Q: What is the target?

A: It is an RNA polymerase sigma-70 region 2 domain-containing protein from Clostridium tyrobutyricum, possibly just one domain of it. All structures and binding outcomes here are computed, not measured.

Q: Here are the sequences.

Target: MQYTEEGLKNLIEGIKKRDNDFIYTLQMDFIGAMKDQYYKYIGKEFGNSDEDDVINISLHKIVSSIHMFRGNTWKEFKGYVFKIIINTVINYRRTLMRKANAEILEYSYHNITESLENKVISKIIYSYIIENSNLSKRENEYKMAILKHGSIEEYLRENDGNPRALNQAGYRMRQKLRKTMEEHGIKFDF

Starting minibinder, 64 residues: MDFADRLLDLIGVDSPDRLEAVDRVFFEFMEELGDEADPEDVRRLLKAYNIAITIIEDDERRRR

Predicted complex (target, then binder):
């Protein structure tokens, strides 16, 4: 759904006044996005039992924060609303993950109670992800640029290179790390 | 605020350098892991990293 600048102003003003017709319009405009983000970050792993609750929380947060929106285009407004939807879904996911981790920790804690053993396990998990991602030479260069210099820009002040090539290497690195984490998440319970 | 929460908070920062910042927090935690990290903190960080890079990359695609 797209709005003209005038149509968007009318929608926002109606929401500010808590006019139910405009709040319903907001809900209809974004219900698909709310369901999509819920499925992507919660529903795939935890099922759909909380979907209505997360949708309602998202809607209330959008309405309660509408006075803080400073833009005037549909693209800006959509971005603002999506940020609220995504933050709501992530916060709710954090709650679900903390509950699940507490249950798993109780089950497994007896087997990983020693502090030294835990530190070794932590290093093994990290090393396993890095080693199984098969990062290229350029992707490792990006990693070192961030780790040692904080940014591509700072790295290139002291080193020769192409900022576009390093930025692309960062993208490829993140895709490889994500793939490894998703393929091996069950093994490390994440 | 722990490292996983720092990663998730970066999702909301309106900056073109969000992904570099996410990567920096991730690598800083791993560099500092030493003997101090709890395995649950490592798991939380890895989950947060995957979530953060997914959301930020999706957001950047929608801006195009």
């Amino acid at each position: 759904m797209q709005y003209t600048e005038e149509g968007l102003k009318n929608l926002i003003e109606g929401i500010k006044k808590r006019d139910n017709d405009f709040i319903y319009t907001l809900q209809m405009d974004f219900i698909g996005a709310m369901k999509d983000q819920y499925y992507k970050y919660i529903g795939k792993e935890f099922g759909n039992s909380d979907e209505d609750d997360v949708i309602n929380i998202s809607l209330h947060k959008i309405v309660s924060s509408i006075h803080m929106f400073r833009g005037n285009t549909w693209k800006e407004f959509k971005g603002y609303v999506f940020k609220i939807i995504i933050n709501t879904v992530i916060n709710y996911r954090r709650t679900l993950m903390r509950k699940a981790n507490a249950e798993i920790l109780e089950y497994s804690y007896h087997n990983i109670t020693e502090s030294l053993e835990n530190k070794v396990i932590s290093k093994i998990i990290y090393s396993y992800i890095i080693e199984n991602s098969n990062l290229s030479k350029r992707e490792n260069e990006y990693k070192m640029a961030i780790l040692k210099h904080g940014s591509i820009e700072e790295y290139l002040r002291e080193n020769d290179g192409n900022p576009r090539a390093l930025n692309q290497a960062g993208y490829r690195m993140r895709q490889k790390l994500r793939k490894t984490m998703e393929e091996h998440g069950i093994k490390f319970d994440f | 605020m722990d490292f996983a929460d720092r990663l998730l908070d970066l999702i909301g920062v309106d900056s073109p350098d969000r992904l570099e910042a996410v990567d920096r927090v991730f690598f800083e935690f791993m560099e500092e892991l030493g003997d101090e990290a709890d395995p649950e903190d490592v798991r939380r960080l890895l989950k947060a990293y995957n979530i953060a890079i997914t959301i930020i990359e999706d957001d950047e695609r929608r801006r195009r």

Where does it sit?

A: Its second and third helices lie against a mostly helical surface, which includes the target's hydrophobic I146, L147, L177 and M181 and positively charged R174 and R178. Each design is compared with the baseline, the best so far.

Q: Does changing the binder with E31L and I53V enhance predicted affinity?

A: No, it is comparable, so the baseline stays. In helix 2, L31 rests against the target's L147 as the glutamate does. In helix 3, the smaller V53 still reaches the target's R174 and R178.

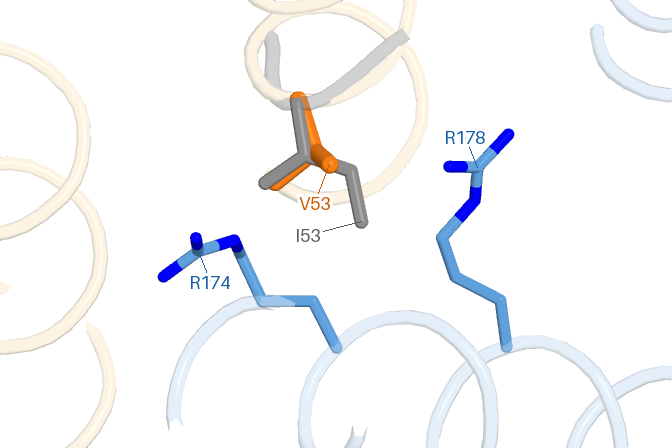
I53V beside the target's R174 and R178, with old side chains gray, new ones orange and target residues blue. Each close-up shows one of several predicted models, with close polar atoms joined by dashes; the discussion ignores those that don't recur across predictions.

Q: Tighter or looser predicted binding after R24Q, V42I and R43L?

A: Neither, really, and they are not kept. Q24 loses the arginine's contacts with the target's I146 and G150. The binder docks differently, moving positions 42 and 43 from the target's S122, I125 and F188 to the area around F82, so this says little about the original site.

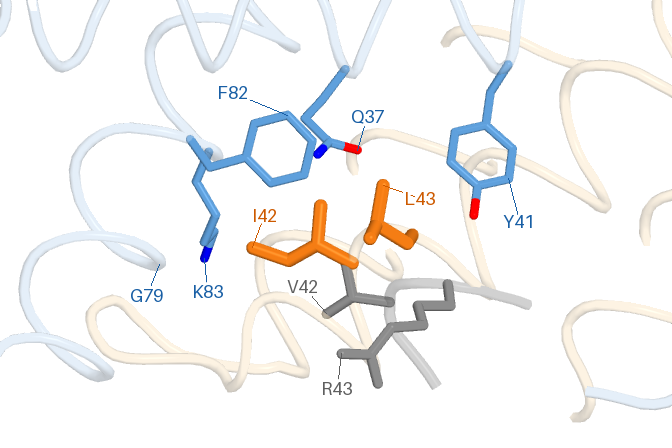
R43L and V42I with the target's Y41, G79, F82 and K83.

Q: Should F26M, E36K and A37L go into affinity maturation?

A: No; they seem to undermine predicted binding. The loop's backbone hydrogen bond from position 37 to the target's S122 disappears, and K36 loses the glutamate's faint contact with K119. In a different pose, M26 meets the target's I90 instead of grazing L177. No single change can be blamed.

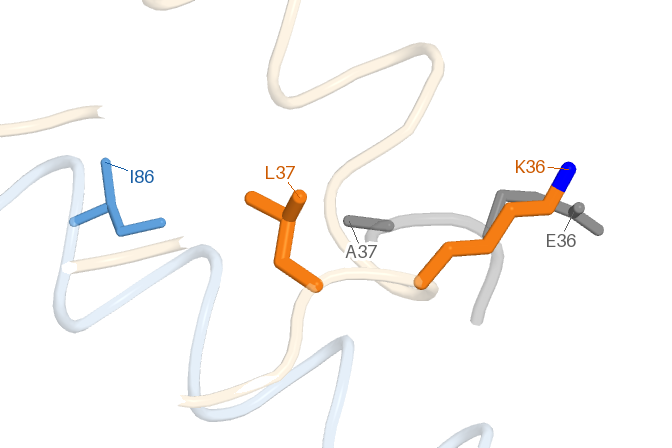
A37L and E36K with the target's I86.

Q: After Y49Q, how well does this binder bind?

A: Probably far less well, with no reliable pose predicted. The binder's Y49, in helix 3, lies against the target's L177 and M181. A smaller, polar glutamine presumably cannot cover that greasy patch as the ring does.

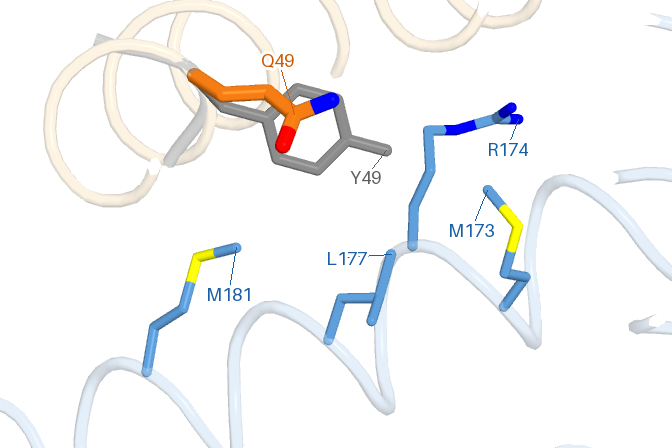
Y49Q on the baseline's pose, with the target's M173, R174, L177 and M181.

Q: Does combining L46Y, Y49Q and R62F enhance predicted affinity?

A: No, it is greatly diminished. The binder relocates: position 46 leaves the target's M181 and F190 for M97, Q49 has no lasting partner, and the formerly free position 62 meets K123. Y49Q is damaging alone, so it may explain the loss.

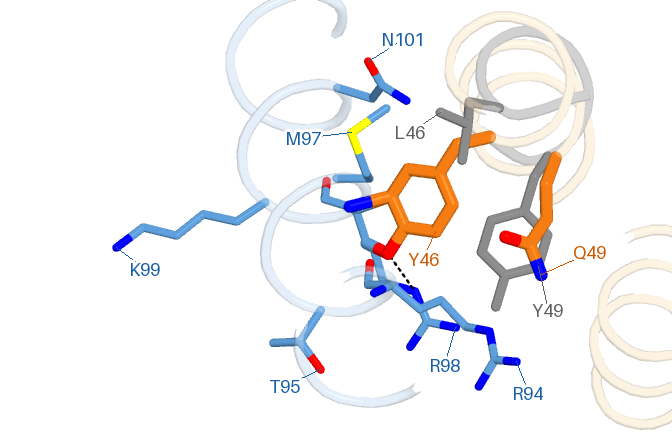
L46Y and Y49Q with the target's R94, M97, R98 and N101.

Q: Tighter or looser after F27Q and V42S?

A: Much looser, by prediction, and the pose is uncertain. The baseline's F27 nestles among the target's K143, I146, L147 and M173, while V42 touches S122 and I125. Both replacements are smaller and polar, probably removing hydrophobic packing, though their shares cannot be separated.

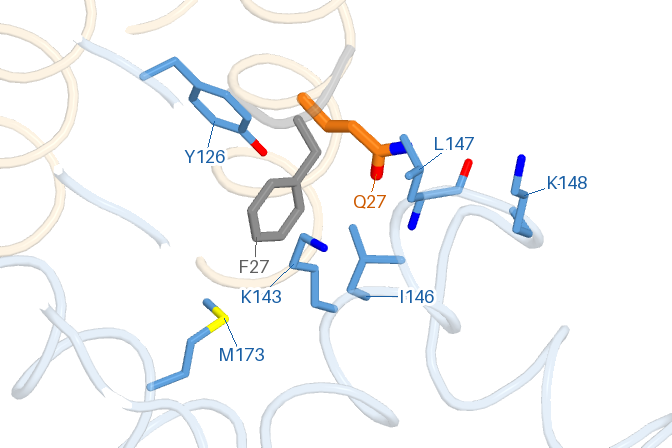
F27Q on the baseline's pose, with the target's K143, I146, L147 and M173.

Q: Are K47T, Y49M and E57Q worth taking forward?

A: No; they seem to weaken modelled binding. Position 47 stays marginal as the pose shifts, but M49 loses the target's L177 and M181. Neutral Q57 gives up salt bridges to the target's R174 and R178 and a hydrogen bond to Q175. Losing either the ring or the charge could be responsible.

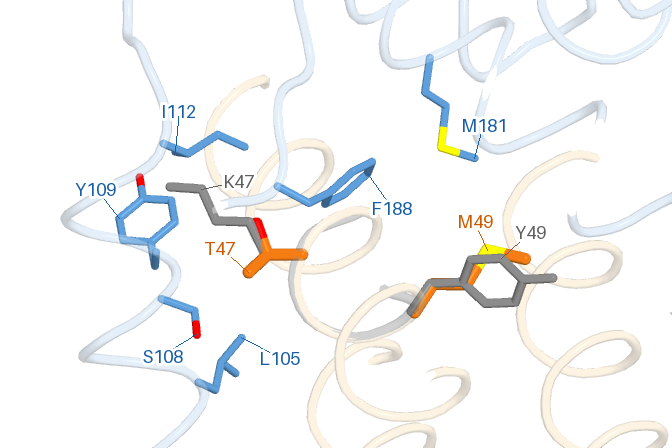
K47T and Y49M with the target's L105, Y109, M181 and F188.

Q: How well does it bind with D5K, L8P and D58E?

A: Far less well, the prediction says. None of these positions holds the target before or after, so their contacts don't explain it. Proline may disrupt the binder's first helix, which could account for a shifted pose that loses R24's hydrogen bond to the target's G150.

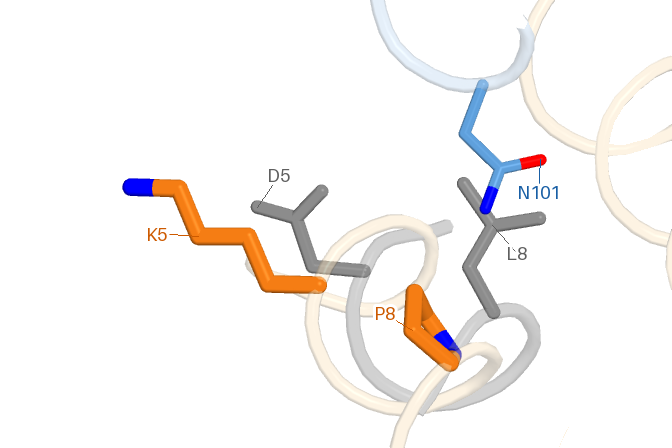
D5K and L8P with the target's N101.

Q: Does R62Q enhance affinity?

A: No, predicted affinity is comparable, and the baseline stands. The pose shifts, but neither side chain, near the end of helix 3, makes lasting contact with the target.

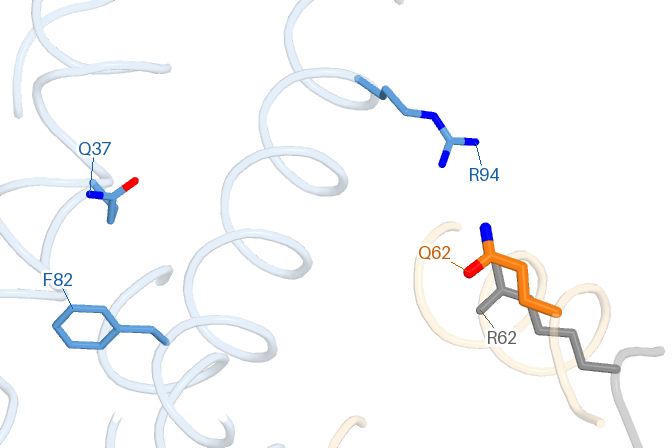
R62Q with the target's Q37, F82 and R94.

Q: Tighter or looser with E40Q and R62F?

A: Neither, in the prediction, so both are left behind. Position 40 stays off the interface. F62 now touches the target's K78 and F82, and the binder's D9 gains a salt bridge to R94, yet the extra contacts bring no evident benefit.

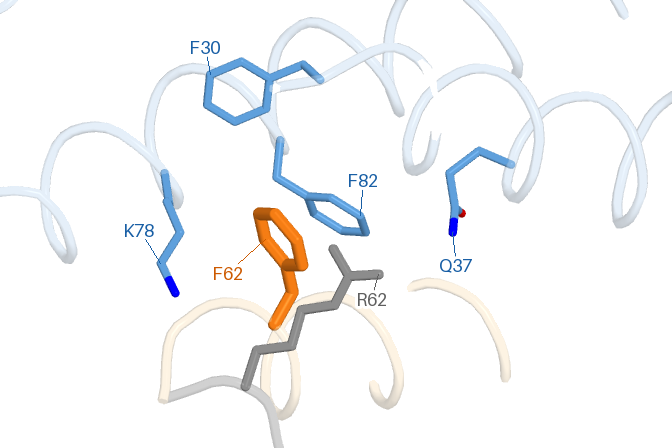
R62F with the target's F30, Q37, K78 and F82.

Q: Should N50Y go into affinity maturation?

A: Yes; it seems to boost predicted binding and becomes the baseline. The asparagine, in helix 3, only brushes the target's R178, M181 and E182. With a shift in pose, tyrosine settles against them, reaches I186, K187 and F188, and hydrogen bonds to E182. A large ring with a polar tip likely suits this partly greasy, partly charged surface.

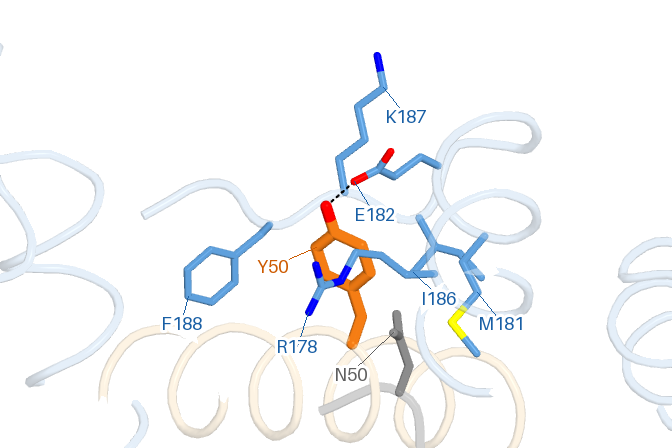
N50Y with the target's R178, M181, E182 and F188.

Q: After E20Q, R24H and I53T, how well does it bind?

A: Probably better, and all three join the baseline. Q20 keeps its contacts with the target's I146 and I152 and adds a hydrogen bond to the I152 backbone. H24 stays against I146 and G150 but loses the arginine's hydrogen bond. T53 still touches R174 and now hydrogen bonds to R178, while the binder's E57 loses its bond to Q175. The new bonds may help, but no change is isolated.

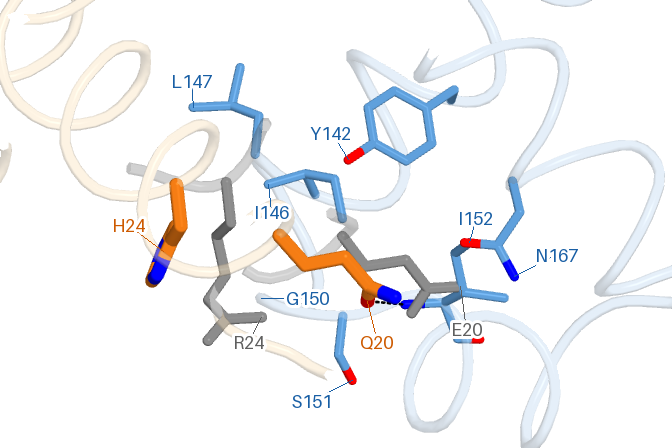
E20Q and R24H with the target's I146, G150, S151 and I152.

Q: Does T53Y enhance predicted affinity?

A: No, it is sharply diminished. Tyrosine still touches the target's R174 but loses the hydrogen bond to R178. The pose shifts, costing the binder's E57 its salt bridge to R178 and Y49 its contact with M181. Isoleucine and valine are tolerated here without that hydrogen bond, so bulk is the likelier problem.

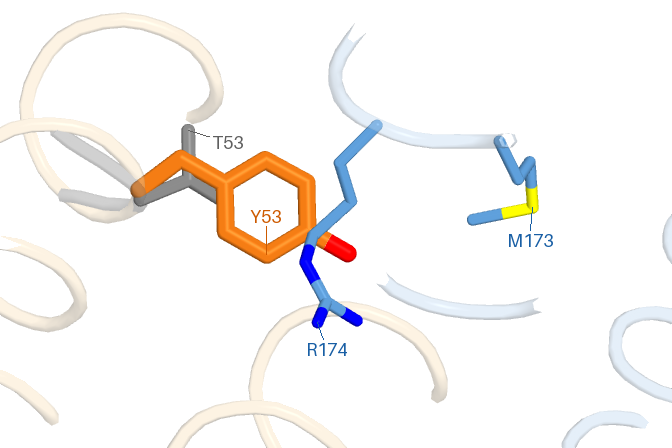
T53Y with the target's M173 and R174.

Q: Tighter or looser after K47R and Y49W?

A: Tighter, as modelled, and both enter the baseline. R47 reaches the target's F188, where lysine has no steady partner. W49 keeps L177 and M181 and extends to R174 and R178. As the pose adjusts, the binder's E31 gains a hydrogen bond to the target's Y126 and a salt bridge to K143. The broader ring plausibly covers the patch better, though R47 may share the credit.

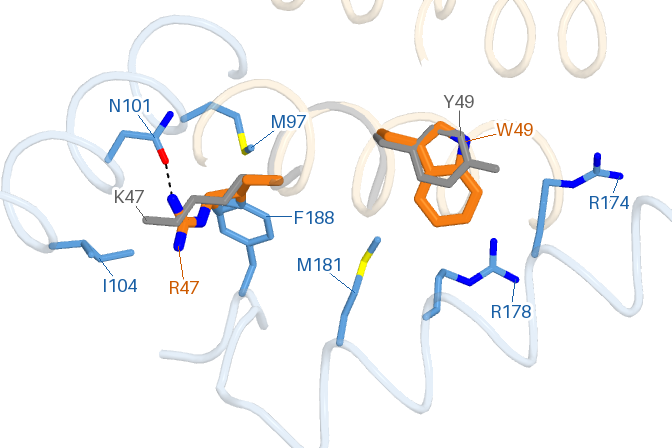
Y49W and K47R with the target's R174, R178, M181 and F188.

Q: Should E40Q, T53D and E57D be taken forward?

A: No; they seem to undermine predicted binding severely. Q40 merely grazes the target's L105. D53 trades threonine's hydrogen bond for salt bridges to the target's R174 and R178, but the shorter D57 loses its own bridges to them and most of its contact with Y171. Position 57 may need glutamate's reach, or a charge may be costly to bury at 53.

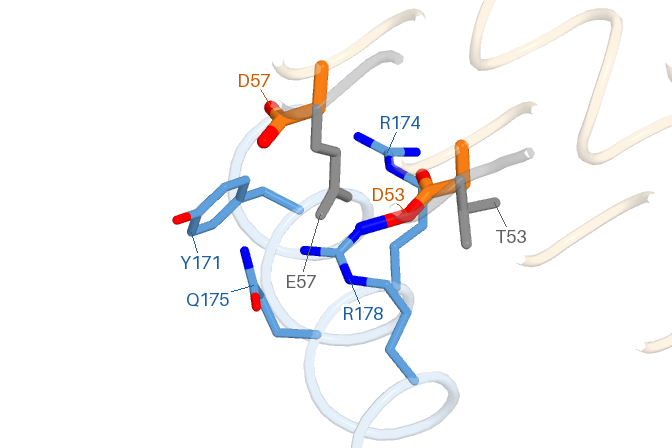
E57D and T53D with the target's Y171, R174, Q175 and R178.

Q: Which design is best overall?

A: The one carrying E20Q, R24H, K47R, Y49W, N50Y and I53T. It is predicted to bind far better than the start, with a confidently modelled interface.

Its sequence: MDFADRLLDLIGVDSPDRLQAVDHVFFEFMEELGDEADPEDVRRLLRAWYIATTIIEDDERRRR

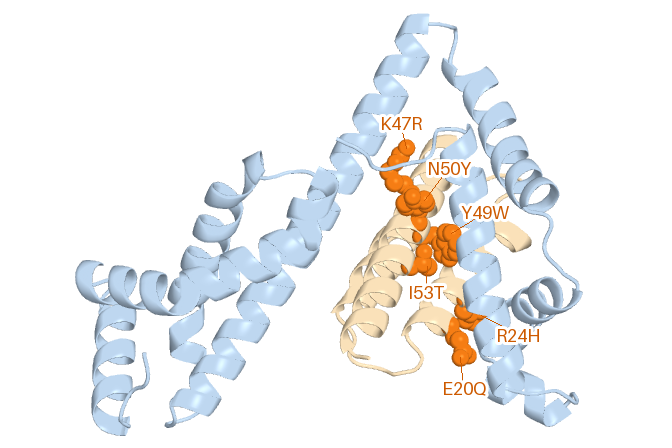
The final complex, target pale blue and binder pale orange, with side chains that differ from the start as orange spheres.

Q: What does this target want from a binder?

A: The predictions favor aromatic side chains on its hydrophobic patches: tryptophan or tyrosine at binder position 49 over the target's L177 and M181, tyrosine at 50 beside E182 and F188, and probably phenylalanine at 27 against I146, L147 and M173.

The target's R174 and R178 are met by the binder's acidic D23 and E57, with a compact, uncharged residue such as threonine at 53. The binder's Q20, H24 and R47 fit around the edges, though their support comes only from combined changes.

The predictions argue against glutamine at 49 and tyrosine at 53. Less directly, they disfavor polar replacements at 27 and 42, shortening or neutralizing E57, aspartate at 53 and proline in the first helix. Changes at 62 seem to offer little.